The target is a YafQ family toxin from a type II toxin-antitoxin system in Prevotellaceae, and the binder is a nanobody, numbered sequentially along its chain.

Target: MELKVTTQFKKDLKRYKHHVNLMNSLEIVLCRLQEEGEVAPEYLPHPLRGDYKDCMECHVMDDFLLIWFDKSEPVIKLLRLGSHAELFGKGKKK

Starting nanobody: DVQLVESGGGLVQPGGSLRLSCAASESISNLKSYAWYRQGPGEQRELVAVIILLDITDYADSVKGRFTISRDNAKNMVYLLMSNLRPEDTAVYYCNRLNSGPWGQGTQVTVSS

A model of the two together, with the target as the first chain:
């Protein structure tokens, strides 16, 4: 699978570049996404609904979520990285 | 743990250029983040440049526009191209995985007329 990123994902990633545990876990998660197109069960992957139809979510670590779009084989589009409140709070986009 | 060995430092005149190299003991990946740090005399180590996963780059304000981080996966190398060097760039430069230790010995860059 080929991983692509959105502009918002780049911003999310730069915000957390100094968060050691998050960045380490994210590398592991993304490695398996790239190699196998899926995330290990311990990261609790599940599909999303509504505004994020056809998107997946997983828990990279406590309170940090990764959201990706996986319906464009052989491409996986990374959409968001952040806390539940940041991604699903009173923001405009989900 | 990954071993990263810095090289390419030296004495250079102000305004000069130098390319630092970082050799990795394992395959370089676009899913891993690598960084160059520096520590000047009597100073704390500071982040200089980072190449985050998927080739997203970021730089300290003090070097933005003068330094370029890159990687060559075929050679297992991370580079720091330094241009328009200034005396305040004098430091030991360290390459590492982003937010990782332990630190190597580094490579000394001295900018002096």
């Amino acid at each position: 699978m080929e991983l692509k990123v959105t502009t918002q994902f780049k911003k999310d990633l730069k915000r957390y570049k100094h968060h050691v545990n998050l960045m380490n876990s994210l590398e592991i998660v993304l490695c398996r996404l790239q190699e196998e197109g899926e995330v290990a069960p311990e990261y609790l992957p599940h599909p999303l609904r509504g505004d994020y139809k056809d998107c997946m979510e997983c828990h990279v670590m406590d309170d940090f979520l990764l959201i990706w779009f996986d319906k464009s084989e052989p491409v996986i589009k990374l959409l968001r990285l952040g806390s539940h409140a940041e991604l699903f709070g009173k923001g405009k986009k989900k | 743990d990954v071993q990263l060995v810095e090289s390419g430092g030296g004495l250079v005149q102000p305004g000069g250029s130098l390319r630092l190299s970082c050799a990795a003991s394992e395959s370089i990946s676009n899913l891993k983040s690598y960084a160059w740090y520096r520590q000047g005399p009597g100073e704390q180590r500071e982040l200089v440049a980072v190449i985050i996963l998927l080739d997203i780059t970021d730089y300290a304000d003090s070097v933005k526009g003068r330094f370029t981080i890159s990687r060559d996966n075929a050679k297992n190398m991370v580079y720091l191209l330094m241009s328009n060097l200034r005396p305040e760039d004098t430091a030991v430069y360290y390459c590492n995985r982003l937010n990782s230790g332990p630190w190597g010995q580094g490579t000394q860059v001295t900018v002096s007329s």

The starting design sits on a largely helical face of the toxin. CDR1 lies against target Glu27, Leu30, Cys31 and Gln34. CDR2 covers target Lys10, Leu13 and Lys14 and reaches the strand residues Leu3 and Val5, while CDR3 meets the loop around target Lys17. Salt bridges join binder Asp58 to Lys17 and binder Arg97 to Glu27.

Every structure and binding effect described here is computed, not measured. Each mutant is built on and compared with the template, the best design so far.

## I56T + N99G

Binder Ile56 in CDR2 rests against target Lys10 and Lys14, while Asn99 in CDR3 hydrogen-bonds to the Lys17 backbone and contacts His18 and Val20. The mutant ranks about level with the template, which stays. Thr56 adds target Leu13, whereas Gly99 only grazes Val20. A gain may offset a loss, or neither may matter much.

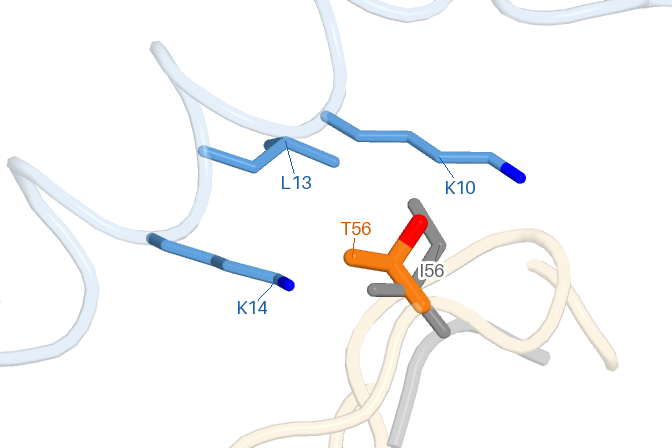
I56T beside target Lys10, Leu13 and Lys14, with the old side chain gray, the new one orange and target residues blue. Here and below, any dashes link polar atoms that lie close in one sampled model; the text goes by what most predictions agree on, which may be fewer bonds.

## D58N + N99H

Binder Asp58 forms the salt bridge with target Lys17, and Asn99 bonds to that residue's backbone. Predicted binding is weaker. His99 preserves the asparagine's contacts, while Asn58 offers Lys17 only a neutral hydrogen bond. The lost charge is the likelier cause, though the mutations are not tested separately.

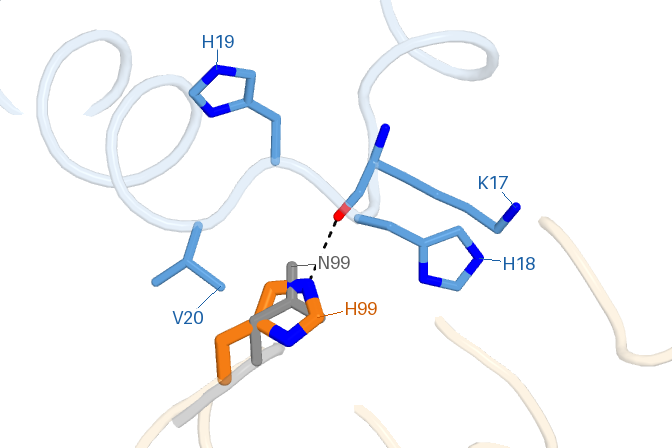
N99H with target Lys17, His18, His19 and Val20.

## S33Q

Binder Ser33 in CDR1 only brushes target Met23 and Glu27. Glutamine leaves the ranking essentially unchanged and is not kept. Its longer side chain lies against Met23, apparently to little benefit.

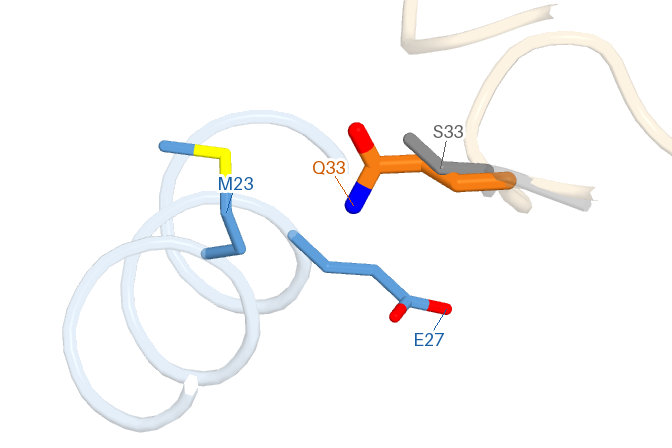
S33Q near target Met23 and Glu27.

## I52D + R97H

Binder Ile52 nestles against target Leu13, Lys14 and Lys17, and Arg97 pairs with Glu27. This mutant ranks far worse. It cannot be placed reliably on the target, so its contacts are unknown. Aspartate would put a charge against nonpolar surface, and the shorter, mostly neutral histidine is a poor substitute in a salt bridge. Either could be responsible.

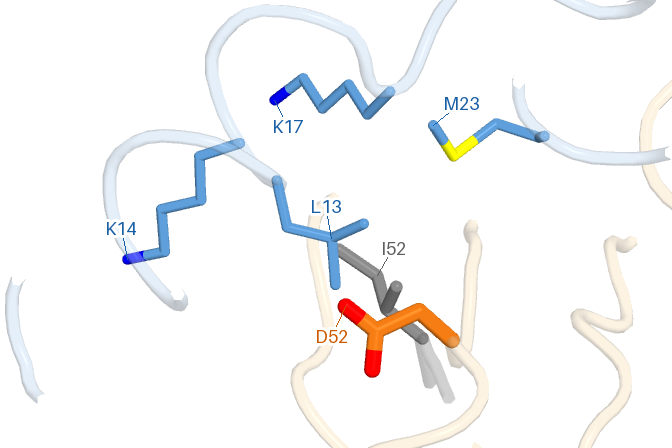
I52D among target Leu13, Lys14, Lys17 and Met23.

## N30Q + L54D

Binder Asn30 skims target Gln34, and Leu54 lies on Leu3 and Val5. Predicted binding is much the same, so the template stands. Gln30 remains marginal, and Asp54 makes no consistent contact. The strand contact therefore seems to contribute little, despite its hydrophobic character.

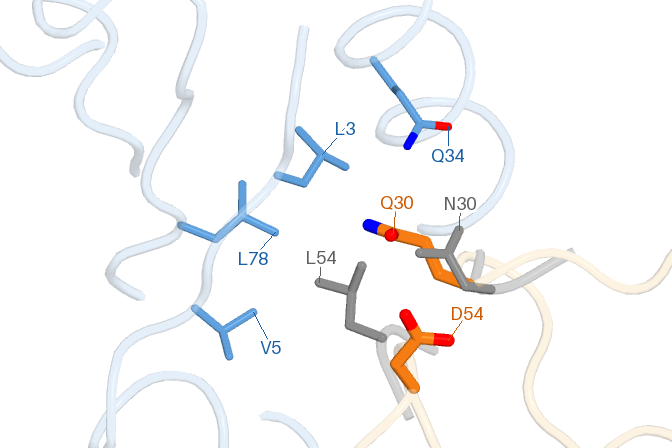
L54D and N30Q with target Leu3, Val5, Gln34 and Leu78.

## L98T

Binder Leu98 in CDR3 leans on target Lys17. With threonine, the design is a poorer predicted binder. Thr98 gives up that contact and only brushes target Val20 and Asn24, probably because it is too short to cover the lysine's hydrocarbon stem.

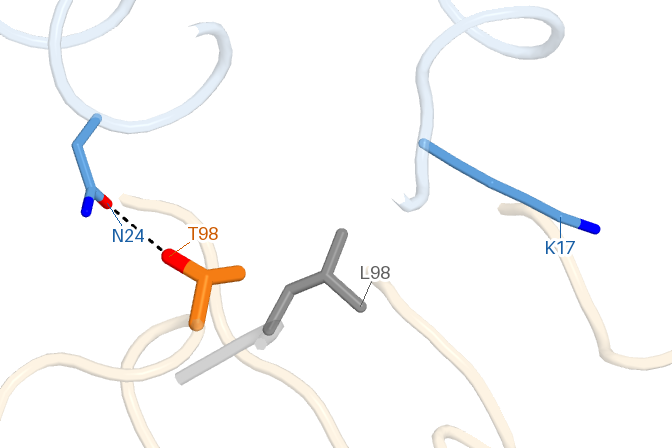
L98T near target Lys17 and Asn24.

## L98D

The same leucine against target Lys17 now becomes aspartate. The mutant is expected to be a weaker binder. Asp98 makes only glancing contact with Lys17 and Val20, and no salt bridge forms. As with threonine, the loss of nonpolar reach is the likely cost.

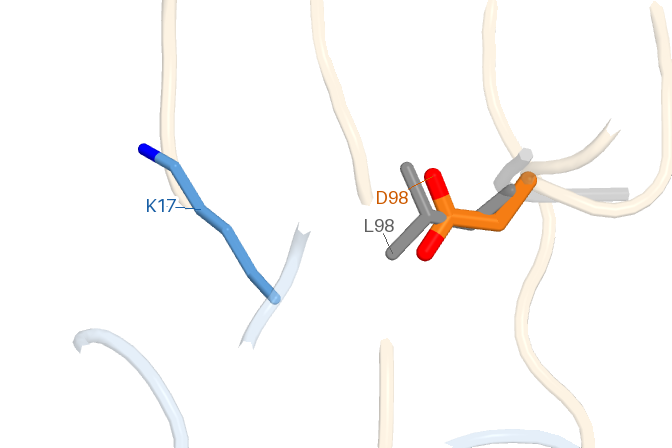
L98D next to target Lys17.

## V50L

Binder Val50 in CDR2 sits just within reach of target Lys17. The leucine mutant ranks about the same and is not adopted. Leu50 does close up to Lys17, but extra contact from this side seems to earn nothing.

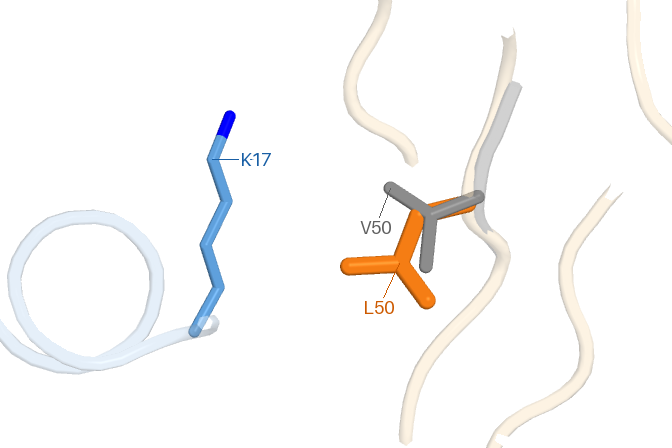
V50L next to target Lys17.

## S33P

Binder Ser33, in light contact with target Met23 and Glu27, becomes proline. Predicted binding hardly moves, and serine stays. Pro33 has no lasting contact with the target. Together with the glutamine result, this suggests that the side chain here does little for the interface.

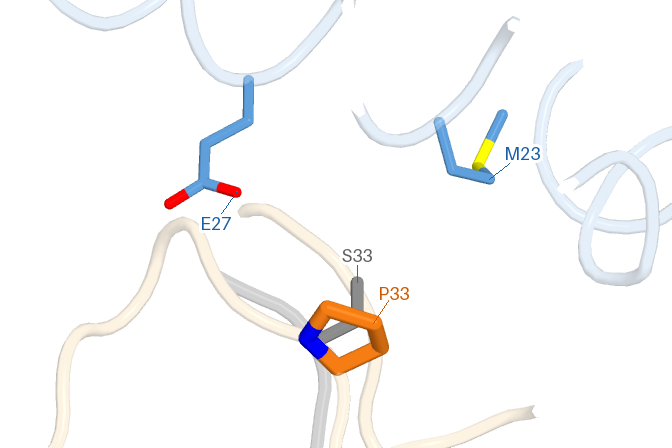
S33P near target Met23 and Glu27.

## I56V

Binder Ile56, against target Lys10 and Lys14, loses a methyl group. The mutant ranks better and becomes the template. Val56 keeps both lysines and adds Leu13, and binder Val50 now settles against Lys17. A smaller branched residue may let CDR2 seat more closely. Threonine also reached Leu13 without a net gain, perhaps because of its polar hydroxyl or the accompanying N99G.

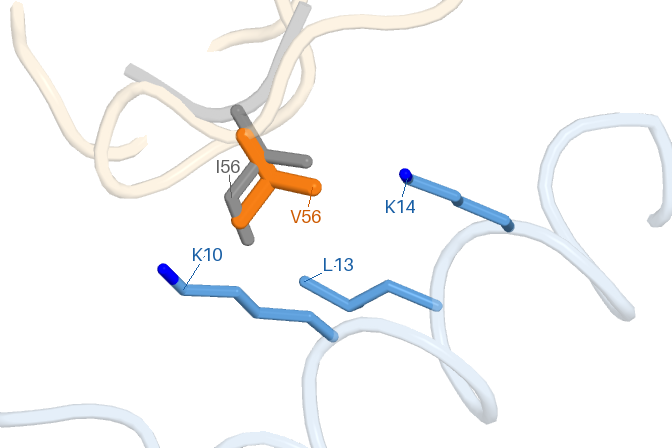
I56V with target Lys10, Leu13 and Lys14.

## L98P

Binder Leu98, still resting on target Lys17, is replaced by proline. Predicted binding is much weaker. Pro98 merely grazes target Val20, and the effect spreads into CDR2: Val50 loses Lys17, while Ile52 and Asp58 lose Lys14. Beyond removing the leucine contact, proline probably reshapes CDR3 and shifts how the nanobody sits.

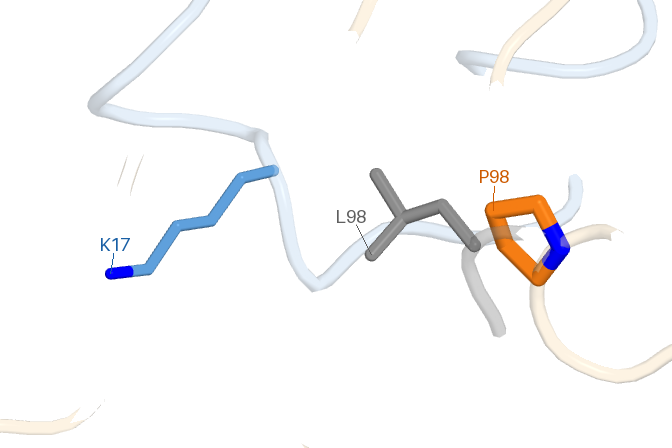
L98P next to target Lys17.

## I52L

Binder Ile52 contacts target Leu13, Lys14 and Lys17. Its isomer leucine gives a better predicted binder and is carried forward. Leu52 touches the same residues, and binder Val50 slips back from Lys17, so the contacts do not explain the gain. Branching farther from the backbone may simply fit this surface better.

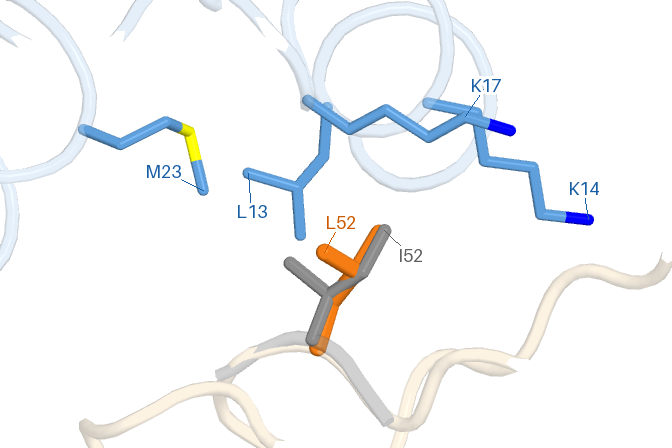
I52L among target Leu13, Lys14, Lys17 and Met23.

## L31V + L53P

Binder Leu31 lies against target Leu30 and Cys31, and binder Leu53 against target Leu13, Leu26 and Leu30. The double mutant is expected to be a stronger binder and takes over as the template. Val31 keeps both partners, Pro53 keeps all but Leu26, and binder Asn30 gains a hydrogen bond to target Gln34. Smaller side chains may allow a closer approach, and proline may stiffen CDR2, but neither mutation can be credited alone.

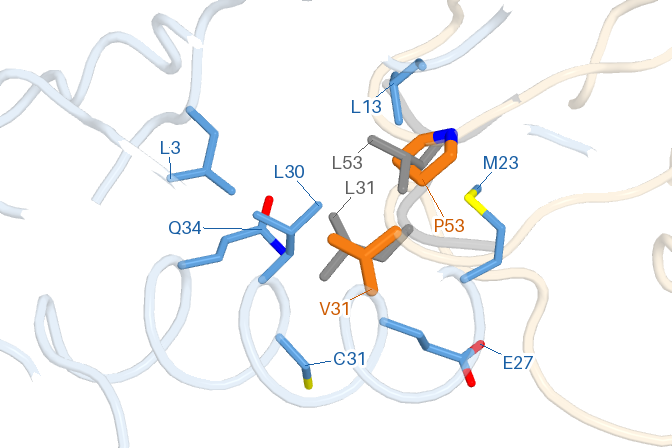
L31V and L53P with target Leu3, Leu13, Met23, Glu27, Leu30, Cys31 and Gln34.

## S100G

Binder Ser100 in CDR3 has no regular partner on the target. Glycine ranks about equally and is not retained. It too stays clear of the toxin, as expected for a position outside the interface.

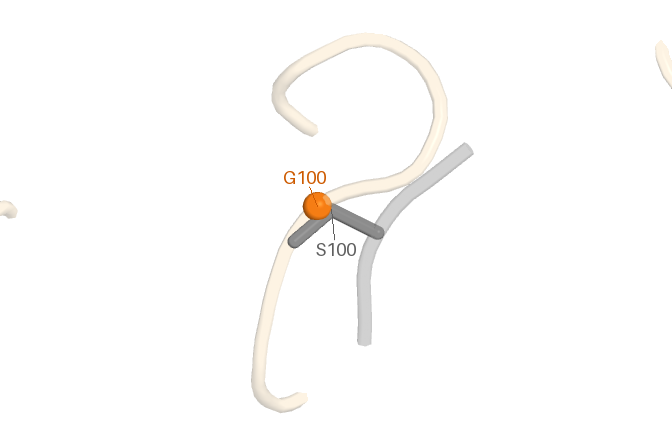
S100G, with no target residue close enough to be drawn.

## V50F

Binder Val50, again only brushing target Lys17, becomes phenylalanine. The design ranks worse. Phe50 contacts Lys17, as leucine did without benefit on an earlier template. The rigid ring may crowd the neighboring binder residues that already surround this lysine.

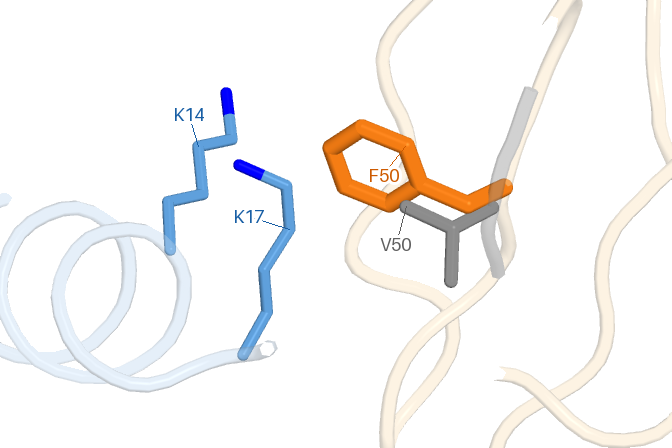
V50F near target Lys14 and Lys17.

## N30V + S33G

Binder Asn30 now hydrogen-bonds to target Gln34, and Ser33 lightly touches Met23. The pair yields a poorer predicted binder. Val30 cannot make the side-chain hydrogen bond, and Gly33 has no persistent contact. Since position 33 tolerated glutamine and proline, the lost bond is the likelier cause, although glycine could also loosen CDR1.

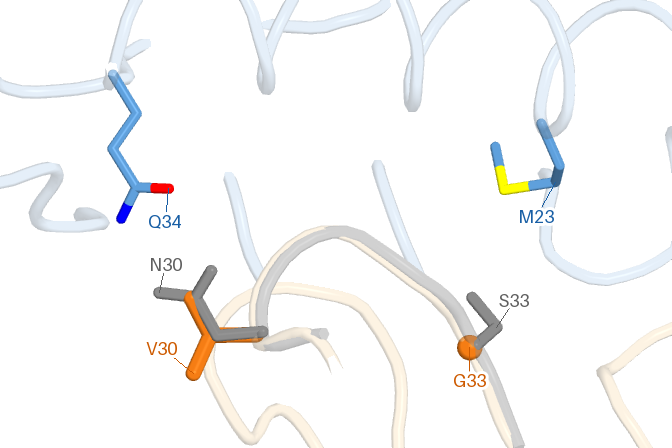
N30V and S33G with target Met23 and Gln34.

## What this target wants

The best design carries L31V + I52L + L53P + I56V. It ranks far better than the start, and its interface is predicted with confidence.

Final nanobody: DVQLVESGGGLVQPGGSLRLSCAASESISNVKSYAWYRQGPGEQRELVAVILPLDVTDYADSVKGRFTISRDNAKNMVYLLMSNLRPEDTAVYYCNRLNSGPWGQGTQVTVSS

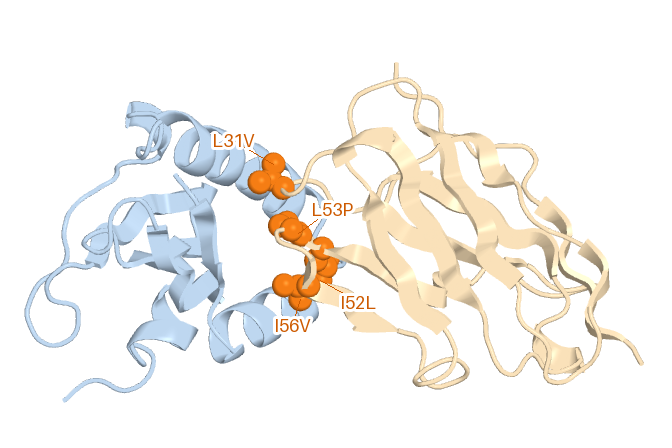
The final complex, with the target pale blue, the binder pale orange and side chains that differ from the start as orange spheres.

The predictions favor modestly sized nonpolar side chains along the target's helices. Binder Leu52 and Val56 cover target Leu13 and the neighboring lysines, while Val31 and Pro53, supported only as a pair, meet target Leu30. Target Lys17 appears to be the hub, with binder Leu52 and Leu98 against it, Asp58 pairing with its charge and Asn99 bonding to its backbone.

The predictions also favor keeping the acid at binder position 58, Arg97 opposite target Glu27, and Asn30 opposite target Gln34, although the evidence for each comes from double mutants. Binder positions 33, 54 and 100 look more forgiving, as does 99 despite its hydrogen bond.

The changes to avoid are short polar residues or proline at binder position 98, an aromatic ring at 50, and probably a charge at 52. On this surface, the fit of a side chain seems to count for more in predicted binding than added bulk.